# Substitutions at the Interface Between an Antibody and a Kazal-like Domain

The target is the Kazal-like domain-containing protein from Timema, and the binder is an antibody Fv whose residues are numbered sequentially along each chain.

Target sequence: MLSSSLCRGEGCPEICPSVWQPLCAGVGGVETRTFSNMCQMVAHNCNQEAALVKIKDGVCDKDIQT

Starting design: VH: EVQLVESGGGLVQPGGSLRLSCATSGYTFSSYGIHWMRQAPGKGLEWVAGIDLKKDTISHNQRFMDRFTISVDKSTSTAYMQMNSLRAEDTAVYYCAREFPSSKYYYFRRLDVWGQGTLVTVSS VL: DIQMTQSPSSLSASVGDRVTITCRASQDIDFRLNWYQQKPGKAPKLLIYYTFFLQSGVPSRFSGSGSGTDYTLTISSLQPEDFATYYCQQVYSSSYTFGQGTKVEIK

In silico complex, binder last:
């Protein structure tokens, strides 16, 4: 049997509140994407095995309209 | 349905002993942790001890480790807490709770299902 | 041990109010904080884990936030069934500690 496909009974957290408290996240200070709240970033990191961290509160510069 | 049921509480004299039981059902016992908490009348929650059954590791509150010990019986899916040298300040409701998850998701660990508690009264 | 200090110790609020409860850790606990609700005569019930995540079946009016040493539970519109005592719990260390509790009462 292929053991690499088994993560029984365990998984990433799924339920985030519908709270708008945006943050800009990235790696090494480089802005990658805006999340609607911190919960969504932590869930994303778990599901994608990513390591984004909060760079700043609010949306990333690329997501701001002038 | 996941259930935890505490038993073994009651009235005991100072210096006495009690063994509390936490009977579990509805899940794979050996894949989770079990923790004991207590709550004195009108007071807050206090963690006493826990066991991670997947890793077979025990953690304990240093305040109780000389008098309280925890164990399990995997064949009956039951956890135990032996309480010795009981004092009046040990009067409390004692809860057991299941800890989920263990393994690589341990950052998300939490006590997701609790028993209803068993009352221990220590008085003459 | 990591000390957990809740504030306020109690509060009175009306149905529909926004309620905020804070929990301060004696050191950085890296989001590893859970919230529990307890009604009189009942066992505690898990609400939120890892600062942010709602336990299954918990109403969406509950939310958590915080980082480092300072954490917050918010109830956006208080309901009659929310009058209870709330506890935070750190699970950063293997020696778990709870806050002393915050009692939310009907005004």
């Amino acid at each position: 049997m292929l053991s690499s496909s088994l993560c029984r009974g365990e998984g990433c957290p799924e339920i985030c509140p519908s709270v708008w408290q945006p943050l800009c996240a990235g790696v090494g200070g480089v802005e990658t994407r805006t999340f609607s709240n911190m919960c969504q970033m932590v869930a994303h990191n778990c599901n994608q095995e990513a390591a984004l961290v909060k760079i700043k509160d609010g949306v990333c510069d690329k997501d701001i309209q002038t | 349905e996941v259930q935890l049921v505490e038993s073994g509480g009651g009235l005991v004299q100072p210096g006495g002993s009690l063994r509390l039981s936490c009977a579990t059902s509805g899940y794979t016992f050996s894949s989770y942790g079990i923790h004991w908490m207590r709550q004195a009348p009108g007071k807050g929650l206090e963690w006493v001890a826990g066991i991670d059954l997947k890793k077979d590791t025990i953690s304990h509150n240093q305040r109780f480790m000389d008098r309280f010990t925890i164990s399990v019986d995997k064949s009956t899916s039951t956890a135990y807490m032996q309480m010795n040298s009981l004092r009046a300040e040990d009067t409390a409701v004692y809860y057991c709770a299941r800890e989920f998850p263990s393994s690589k998701y341990y950052y998300f660990r939490r006590l997701d299902v609790w028993g209803q508690g068993t009352l221990v009264t220590v008085s003459s | 041990d990591i000390q957990m200090t809740q504030s306020p110790s109690s509060l009175s609020a009306s149905v529909g109010d926004r309620v905020t409860i804070t929990c301060r850790a004696s050191q950085d606990i890296d989001f590893r904080l859970n919230w529990y609700q307890q009604k009189p005569g009942k066992a505690p019930k898990l609400l939120i884990y890892y600062t942010f995540f709602l336990q299954s079946g918990v109403p969406s009016r509950f939310s958590g936030s915080g980082s480092g040493t300072d954490y917050t539970l918010t109830i956006s519109s208080l309901q009659p069934e929310d009058f209870a005592t709330y506890y935070c719990q750190q699970v950063y260390s293997s020696s778990y500690t709870f806050g002393q509790g915050t009692k939310v009462e009907i005004k």

Every structure and every binding outcome below is computed by a model; none has been measured in an assay.

## Heavy-chain S103H with light-chain F53I

Q: Consider heavy-chain S103H together with light-chain F53I. Do they raise, lower, or preserve predicted binding to the target?

A: They lower it, and the starting design remains the running best. Heavy-chain Ser103, in CDR-H3, has only a marginal contact with target Glu10. Light-chain Phe53, in CDR-L2, sits against target Pro13, Cys16, Cys39, Val42 and Ala43. The model cannot place either replacement with confidence. Isoleucine is greasy but lacks the flat ring of phenylalanine, which may matter here, though the pair is not separated.

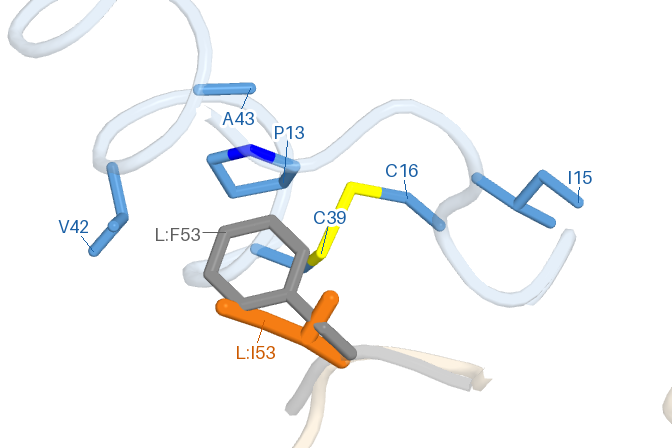
Close-up of light-chain F53I, with the old side chain gray, the new one orange, and target residues Pro13, Ile15, Cys16, Cys39, Val42 and Ala43 blue. Each close-up shows one of several predicted models, with close polar atoms joined by dashes; a bond that most other predictions lack is treated as absent in the text.

## Heavy-chain Y105H with light-chain F52W

Q: Say we engineered heavy-chain Y105H and light-chain F52W into the binder. Gain, loss, or no real change in predicted binding?

A: A predicted gain, so both substitutions carry forward. In CDR-H3, heavy-chain Tyr105 packs against target Glu10, Gly11, Cys12 and Cys46. His105 keeps the two cysteines and adds a hydrogen bond to the backbone of Glu10. In CDR-L2, light-chain Trp52 keeps Met38 and Cys39 and reaches Val42 as well, while light-chain Ser63 loses its contact with Pro17. A plausible reason is that the larger indole covers more nonpolar surface while histidine adds a polar contact; the shares of the two are unknown.

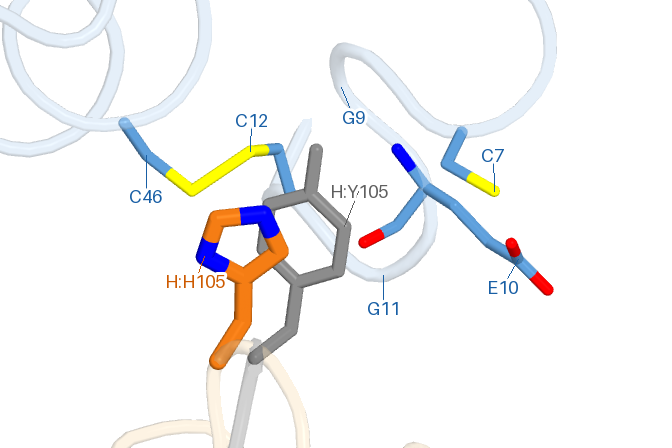
Close-up of heavy-chain Y105H with target residues Cys7, Gly9, Glu10, Gly11, Cys12 and Cys46.

## Heavy-chain H105L with light-chain W52F

Q: In terms of predicted binding, is the variant with heavy-chain H105L and light-chain W52F an improvement or a regression over the running best?

A: A regression, by prediction, and the running best stands. Heavy-chain Leu105 touches target Gly11 and Cys12 but gives up Cys46 and the hydrogen bond to the backbone of Glu10. Light-chain Phe52, the starting residue, loses Val42. Leucine's side chain cannot hydrogen-bond, which probably contributes to the loss.

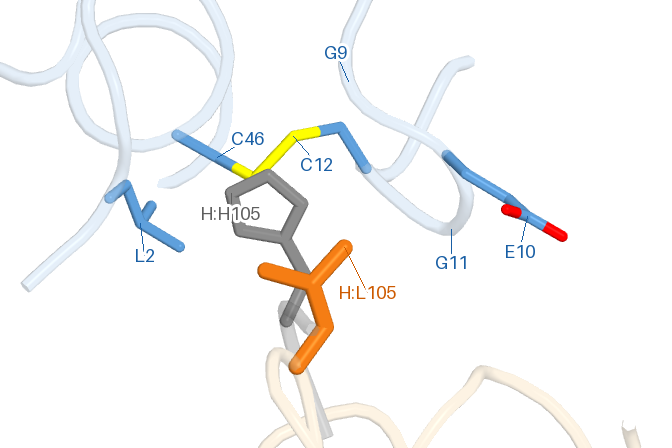
Close-up of heavy-chain H105L with target residues Leu2, Gly9, Glu10, Gly11, Cys12 and Cys46.

## Heavy-chain F100S with heavy-chain P101G

Q: Would one anticipate the variant with heavy-chain F100S and P101G to bind the target less well than the running best?

A: Yes, weaker binding is predicted, and neither substitution is kept. Both residues lie in CDR-H3 and pack on target Gly11. Ser100 makes no lasting contact, Gly101 only grazes Glu10, and the whole predicted pose shifts. Both replacements are small, so the likely cost is lost nonpolar contact.

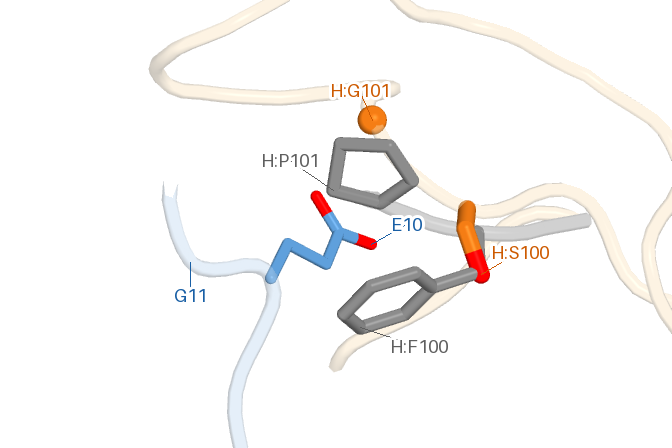
Close-up of heavy-chain F100S and P101G with target residues Glu10 and Gly11.

## Light-chain Y49I with light-chain S56R

Q: Consider light-chain Y49I together with light-chain S56R. Do they raise, lower, or preserve predicted binding?

A: They raise it, and both join the running best. Light-chain residue 49 is a framework position, and it packs on target Pro13 as isoleucine just as it does as tyrosine. In CDR-L2, Ser56 has no steady target contact, and Arg56 makes only a slight one with Ile15. These contacts hardly explain the predicted gain.

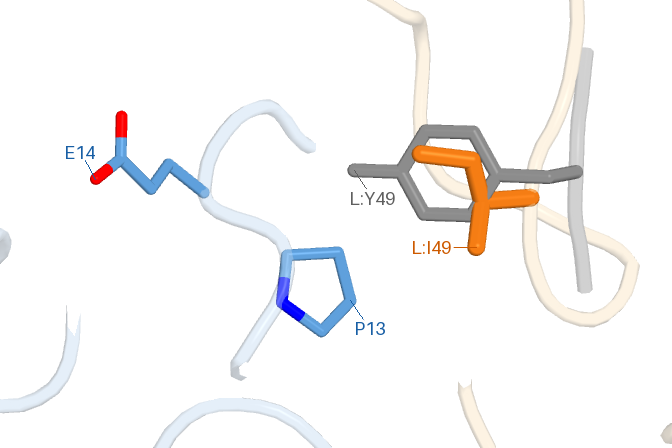
Close-up of light-chain Y49I with target residues Pro13 and Glu14.

## Heavy-chain H105G with light-chain I49Y

Q: Say we engineered heavy-chain H105G and light-chain I49Y into the binder. Gain, loss, or no real change in predicted binding?

A: A large predicted loss; the running best is unchanged. Heavy-chain Gly105 has no side chain to replace the histidine's contacts with target Glu10, Cys12 and Cys46, which is a likely part of the problem. Light-chain Tyr49, the starting residue, still packs on Pro13. The pose shifts: heavy-chain Tyr106 gains Val42, but heavy-chain Pro101 and Arg110 lose Gly11, and light-chain Phe53 loses Ala43.

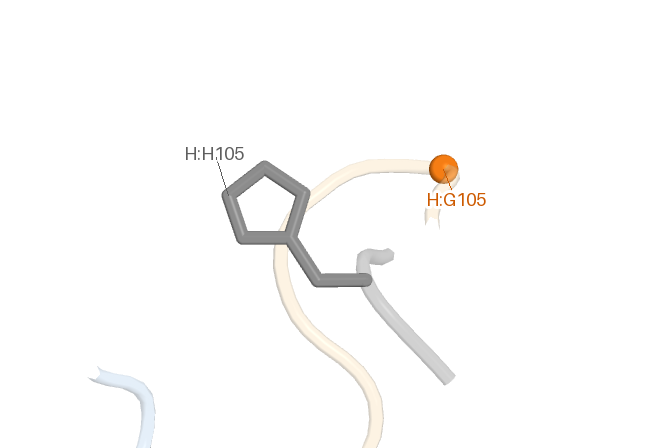
Close-up of heavy-chain H105G, the old binder laid onto the new pose, with no target residue close enough to be drawn.

## Light-chain F53M with light-chain L54Y

Q: In terms of predicted binding, is the variant with light-chain F53M and L54Y an improvement or a regression over the running best?

A: A predicted regression, so CDR-L2 stays as it was. Light-chain Met53 keeps most of the phenylalanine's contacts but drops target Ala43. Leu54 packs on Ile15 and pairs with it backbone to backbone; Tyr54 preserves that pairing and adds Cys16 and Pro17. Light-chain Trp52 also gains Pro17. With more contacts gained than lost, the contact list does not account for the result.

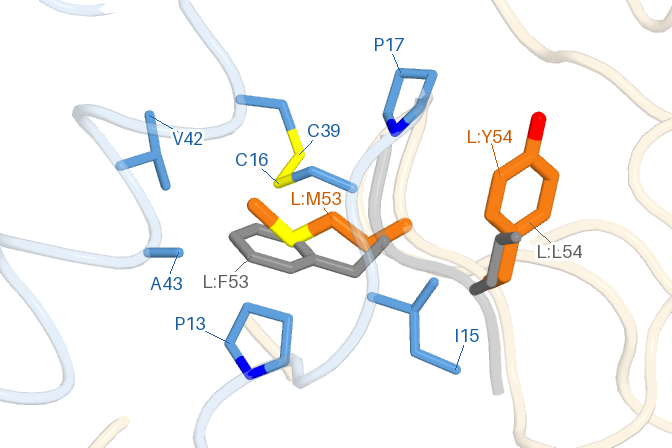
Close-up of light-chain F53M and L54Y with target residues Pro13, Ile15, Cys16, Pro17, Cys39, Val42 and Ala43.

## Heavy-chain F100Y with light-chain L54F

Q: Would one anticipate the variant with heavy-chain F100Y and light-chain L54F to bind the target less well than the running best?

A: No; better binding is predicted, and both substitutions carry forward. Heavy-chain Tyr100 still packs on target Gly11 and adds a hydrogen bond to its backbone, though it gives up Glu10. Light-chain Phe54 keeps the backbone pairing with Ile15 and extends its packing to Cys16 and Pro17. An added hydroxyl and a broader nonpolar ring both plausibly help, but the design does not separate them.

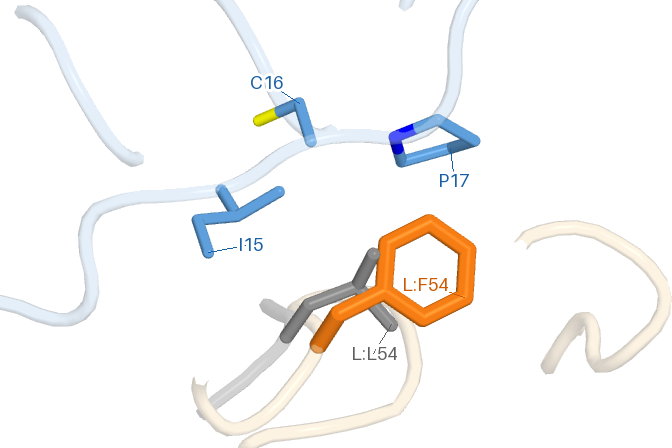
Close-up of light-chain L54F with target residues Ile15, Cys16 and Pro17.

## Heavy-chain K104P with light-chain I49K

Q: Consider heavy-chain K104P together with light-chain I49K. Do they raise, lower, or preserve predicted binding?

A: They lower it greatly, and neither is kept. In CDR-H3, heavy-chain Lys104 forms a salt bridge with target Glu49, while light-chain Ile49 packs on Pro13. Neither replacement is placed confidently. Proline carries no charge to answer the glutamate, and lysine brings one to a greasy contact, so both changes look unfavorable.

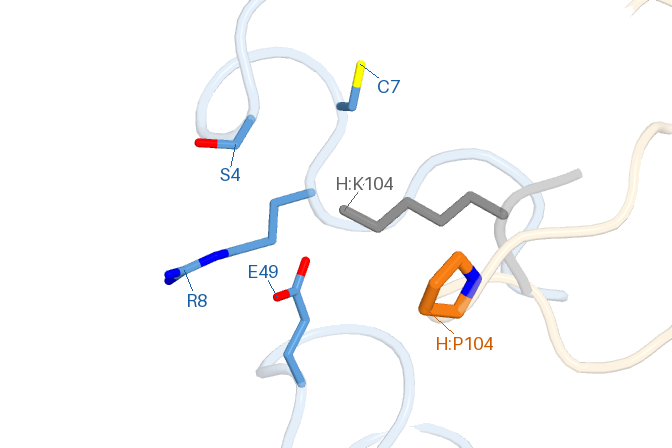
Close-up of heavy-chain K104P, the variant laid onto the earlier design's pose, with target residues Ser4, Cys7, Arg8 and Glu49.

## Heavy-chain H105W with heavy-chain F108S

Q: Say we engineered heavy-chain H105W and F108S into the binder. Gain, loss, or no real change in predicted binding?

A: A large predicted loss, leaving the running best in place. His105 packs on target Gly9, Cys12 and Cys46 and hydrogen-bonds to the backbone of Glu10; Trp105 packs on Glu49 instead. Phe108, also in CDR-H3, covers Pro13, Val42 and Cys46, whereas Ser108 only brushes Pro13. The pose shifts, and the contacts of heavy-chain Tyr100 and Pro101 with Gly11 suffer, as does the Lys104 salt bridge. Serine is probably too small and polar to replace the phenylalanine.

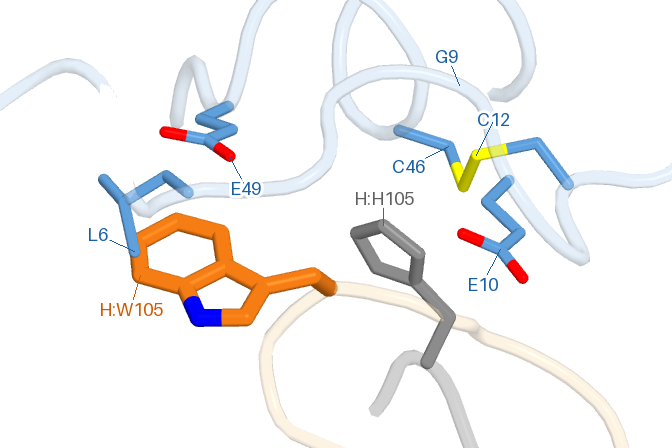
Close-up of heavy-chain H105W with target residues Leu6, Gly9, Glu10, Cys12, Cys46 and Glu49.

## Heavy-chain Y100H with heavy-chain K104Q

Q: In terms of predicted binding, is the variant with heavy-chain Y100H and K104Q an improvement or a regression over the running best?

A: A predicted regression, and both positions keep their residues. His100 still packs on target Gly11 but loses the hydrogen bond to its backbone. Gln104 packs on Leu6 rather than bridging to Glu49, and heavy-chain His105 loses its hydrogen bond to Glu10. Glutamine is polar but uncharged, so it cannot restore the salt bridge, a likely part of the cost.

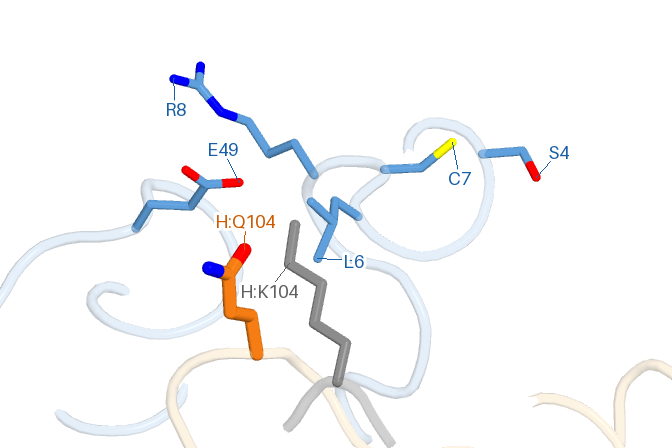
Close-up of heavy-chain K104Q with target residues Ser4, Leu6, Cys7, Arg8 and Glu49.

## Heavy-chain F108Y with light-chain F53L

Q: Would one anticipate the variant with heavy-chain F108Y and light-chain F53L to bind the target less well than the running best?

A: Yes, much weaker binding is predicted, and neither substitution is adopted. Both phenylalanines pack on target Pro13 and Val42, with heavy-chain Phe108 also on Cys46 and light-chain Phe53 also on Cys16, Cys39 and Ala43. The model settles on no reliable placement for either replacement, so the contacts cannot say which one is responsible.

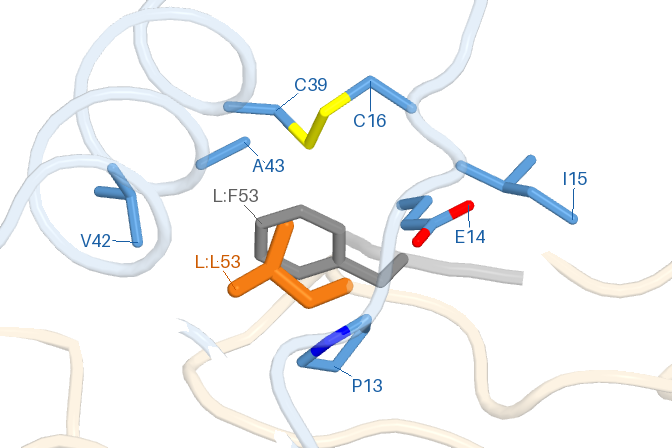
Close-up of light-chain F53L with target residues Pro13, Glu14, Ile15, Cys16, Cys39, Val42 and Ala43.

## Light-chain Y50M with light-chain F53Y

Q: Consider light-chain Y50M together with light-chain F53Y. Do they raise, lower, or preserve predicted binding?

A: They lower it greatly, and the running best stands. Both residues are in CDR-L2. Tyr50 packs on target Val42, while Met50 finds no steady contact. Tyr53 gains hydrogen bonds to the backbone of Cys39 and Ala43 but also loses Val42, and light-chain Ile49 loses Pro13. The added polar contacts evidently do not compensate in the prediction, perhaps because this surface is largely nonpolar.

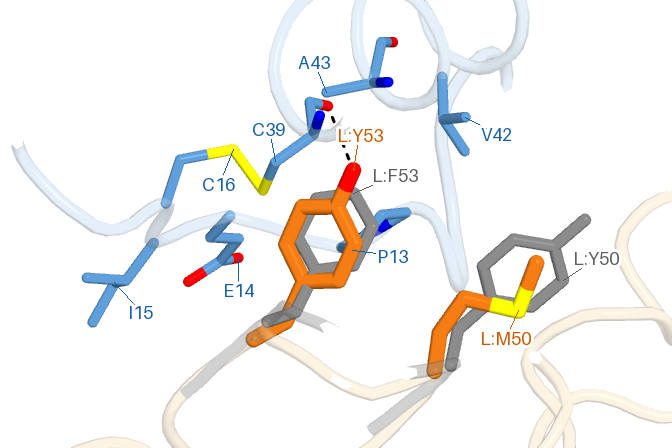
Close-up of light-chain F53Y and Y50M with target residues Pro13, Glu14, Ile15, Cys16, Cys39, Val42 and Ala43.

## Heavy-chain R110M with light-chain F31L

Q: Say we engineered heavy-chain R110M and light-chain F31L into the binder. Gain, loss, or no real change in predicted binding?

A: A large predicted loss; neither is carried forward. In CDR-H3, Arg110 hydrogen-bonds to the backbone of target Gly11, and Met110, whose side chain is nonpolar, makes no steady contact. In CDR-L1, light-chain Phe31 has only a faint contact with Met38, which Leu31 loses. The pose shifts: heavy-chain Tyr106 gains Val42 and Asn45, while heavy-chain Tyr100, Pro101 and Lys104 lose contacts. Losing the arginine's hydrogen bond is the likelier cause, though this is unproven.

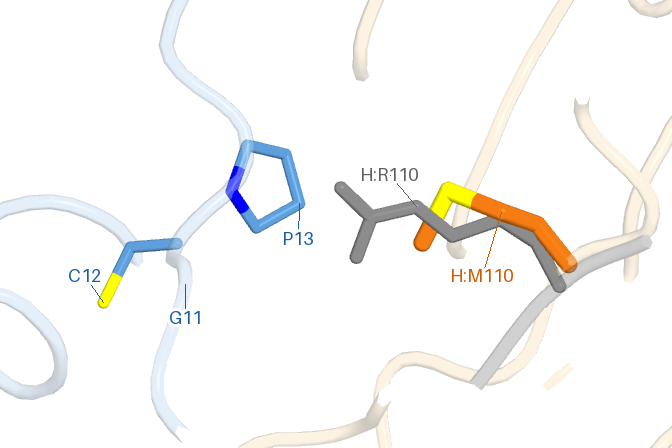
Close-up of heavy-chain R110M with target residues Gly11, Cys12 and Pro13.

## Heavy-chain Y100V with light-chain F54L

Q: In terms of predicted binding, is the variant with heavy-chain Y100V and light-chain F54L an improvement or a regression over the running best?

A: A large predicted regression, so both are dropped. Heavy-chain Val100 has no steady contact in place of the tyrosine's packing and hydrogen bond at target Gly11. Light-chain Leu54, the starting residue, keeps its backbone pairing with Ile15 but loses Cys16 and Pro17. Elsewhere in CDR-H3, Tyr106 gains Val42 and Asn45, yet the Lys104 salt bridge to Glu49 disappears. Valine is smaller and has no hydroxyl, which probably hurts.

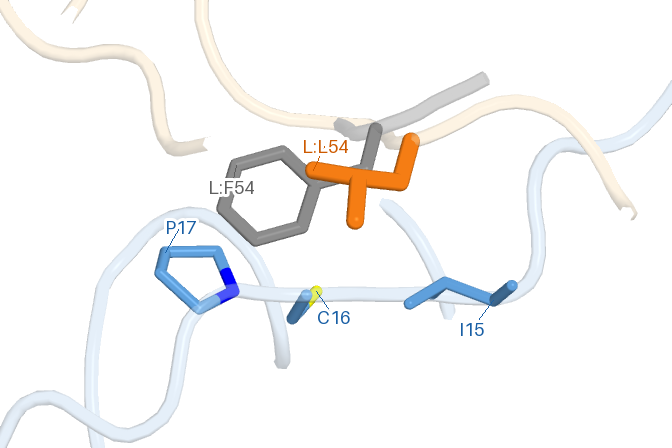
Close-up of light-chain F54L with target residues Ile15, Cys16 and Pro17.

## The Overall Best

The overall best is the design with heavy-chain F100Y and Y105H and light-chain Y49I, F52W, L54F and S56R. Its predicted binding is far better than that of the starting design, and its interface is modelled with confidence.

Final design: VH: EVQLVESGGGLVQPGGSLRLSCATSGYTFSSYGIHWMRQAPGKGLEWVAGIDLKKDTISHNQRFMDRFTISVDKSTSTAYMQMNSLRAEDTAVYYCAREYPSSKHYYFRRLDVWGQGTLVTVSS VL: DIQMTQSPSSLSASVGDRVTITCRASQDIDFRLNWYQQKPGKAPKLLIIYTWFFQRGVPSRFSGSGSGTDYTLTISSLQPEDFATYYCQQVYSSSYTFGQGTKVEIK

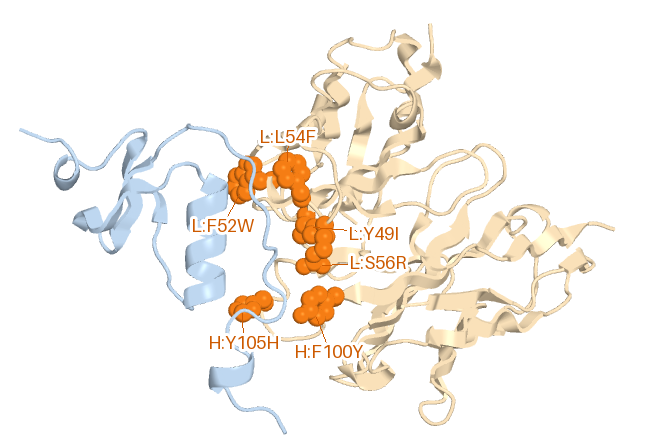
The whole final complex, target pale blue and binder pale orange, with the side chains that differ from the start as orange spheres.

## What This Target Wants from a Binder

The predictions favor a CDR-H3 that combines polar and aromatic contacts. At heavy-chain 100, tyrosine suits Gly11 better than the serine, histidine or valine designs. At 105, histidine serves Glu10 and the nearby cysteines, while leucine, glycine and tryptophan all accompany losses. Lysine at 104 answers the charge of Glu49, arginine at 110 reaches the Gly11 backbone, and phenylalanine at 108 covers Pro13, Val42 and Cys46.

From the light chain, the predictions favor broad nonpolar side chains: tryptophan at 52 over Met38, Cys39 and Val42, and phenylalanine at 54 over Ile15, Cys16 and Pro17. Phenylalanine at 53 is the firmest lesson, since isoleucine, methionine, leucine and tyrosine all come with predicted losses. Tyrosine at 50 and isoleucine at 49 also look worth keeping, on thinner evidence.

What to avoid, on these predictions, is shrinking the aromatic contacts, removing the charge at heavy-chain 104, or placing a charge at light-chain 49. Extra contacts alone are no guarantee, as the light-chain F53M and L54Y design shows. Because every design pairs two substitutions, each of these preferences remains an inference until the changes are tested singly.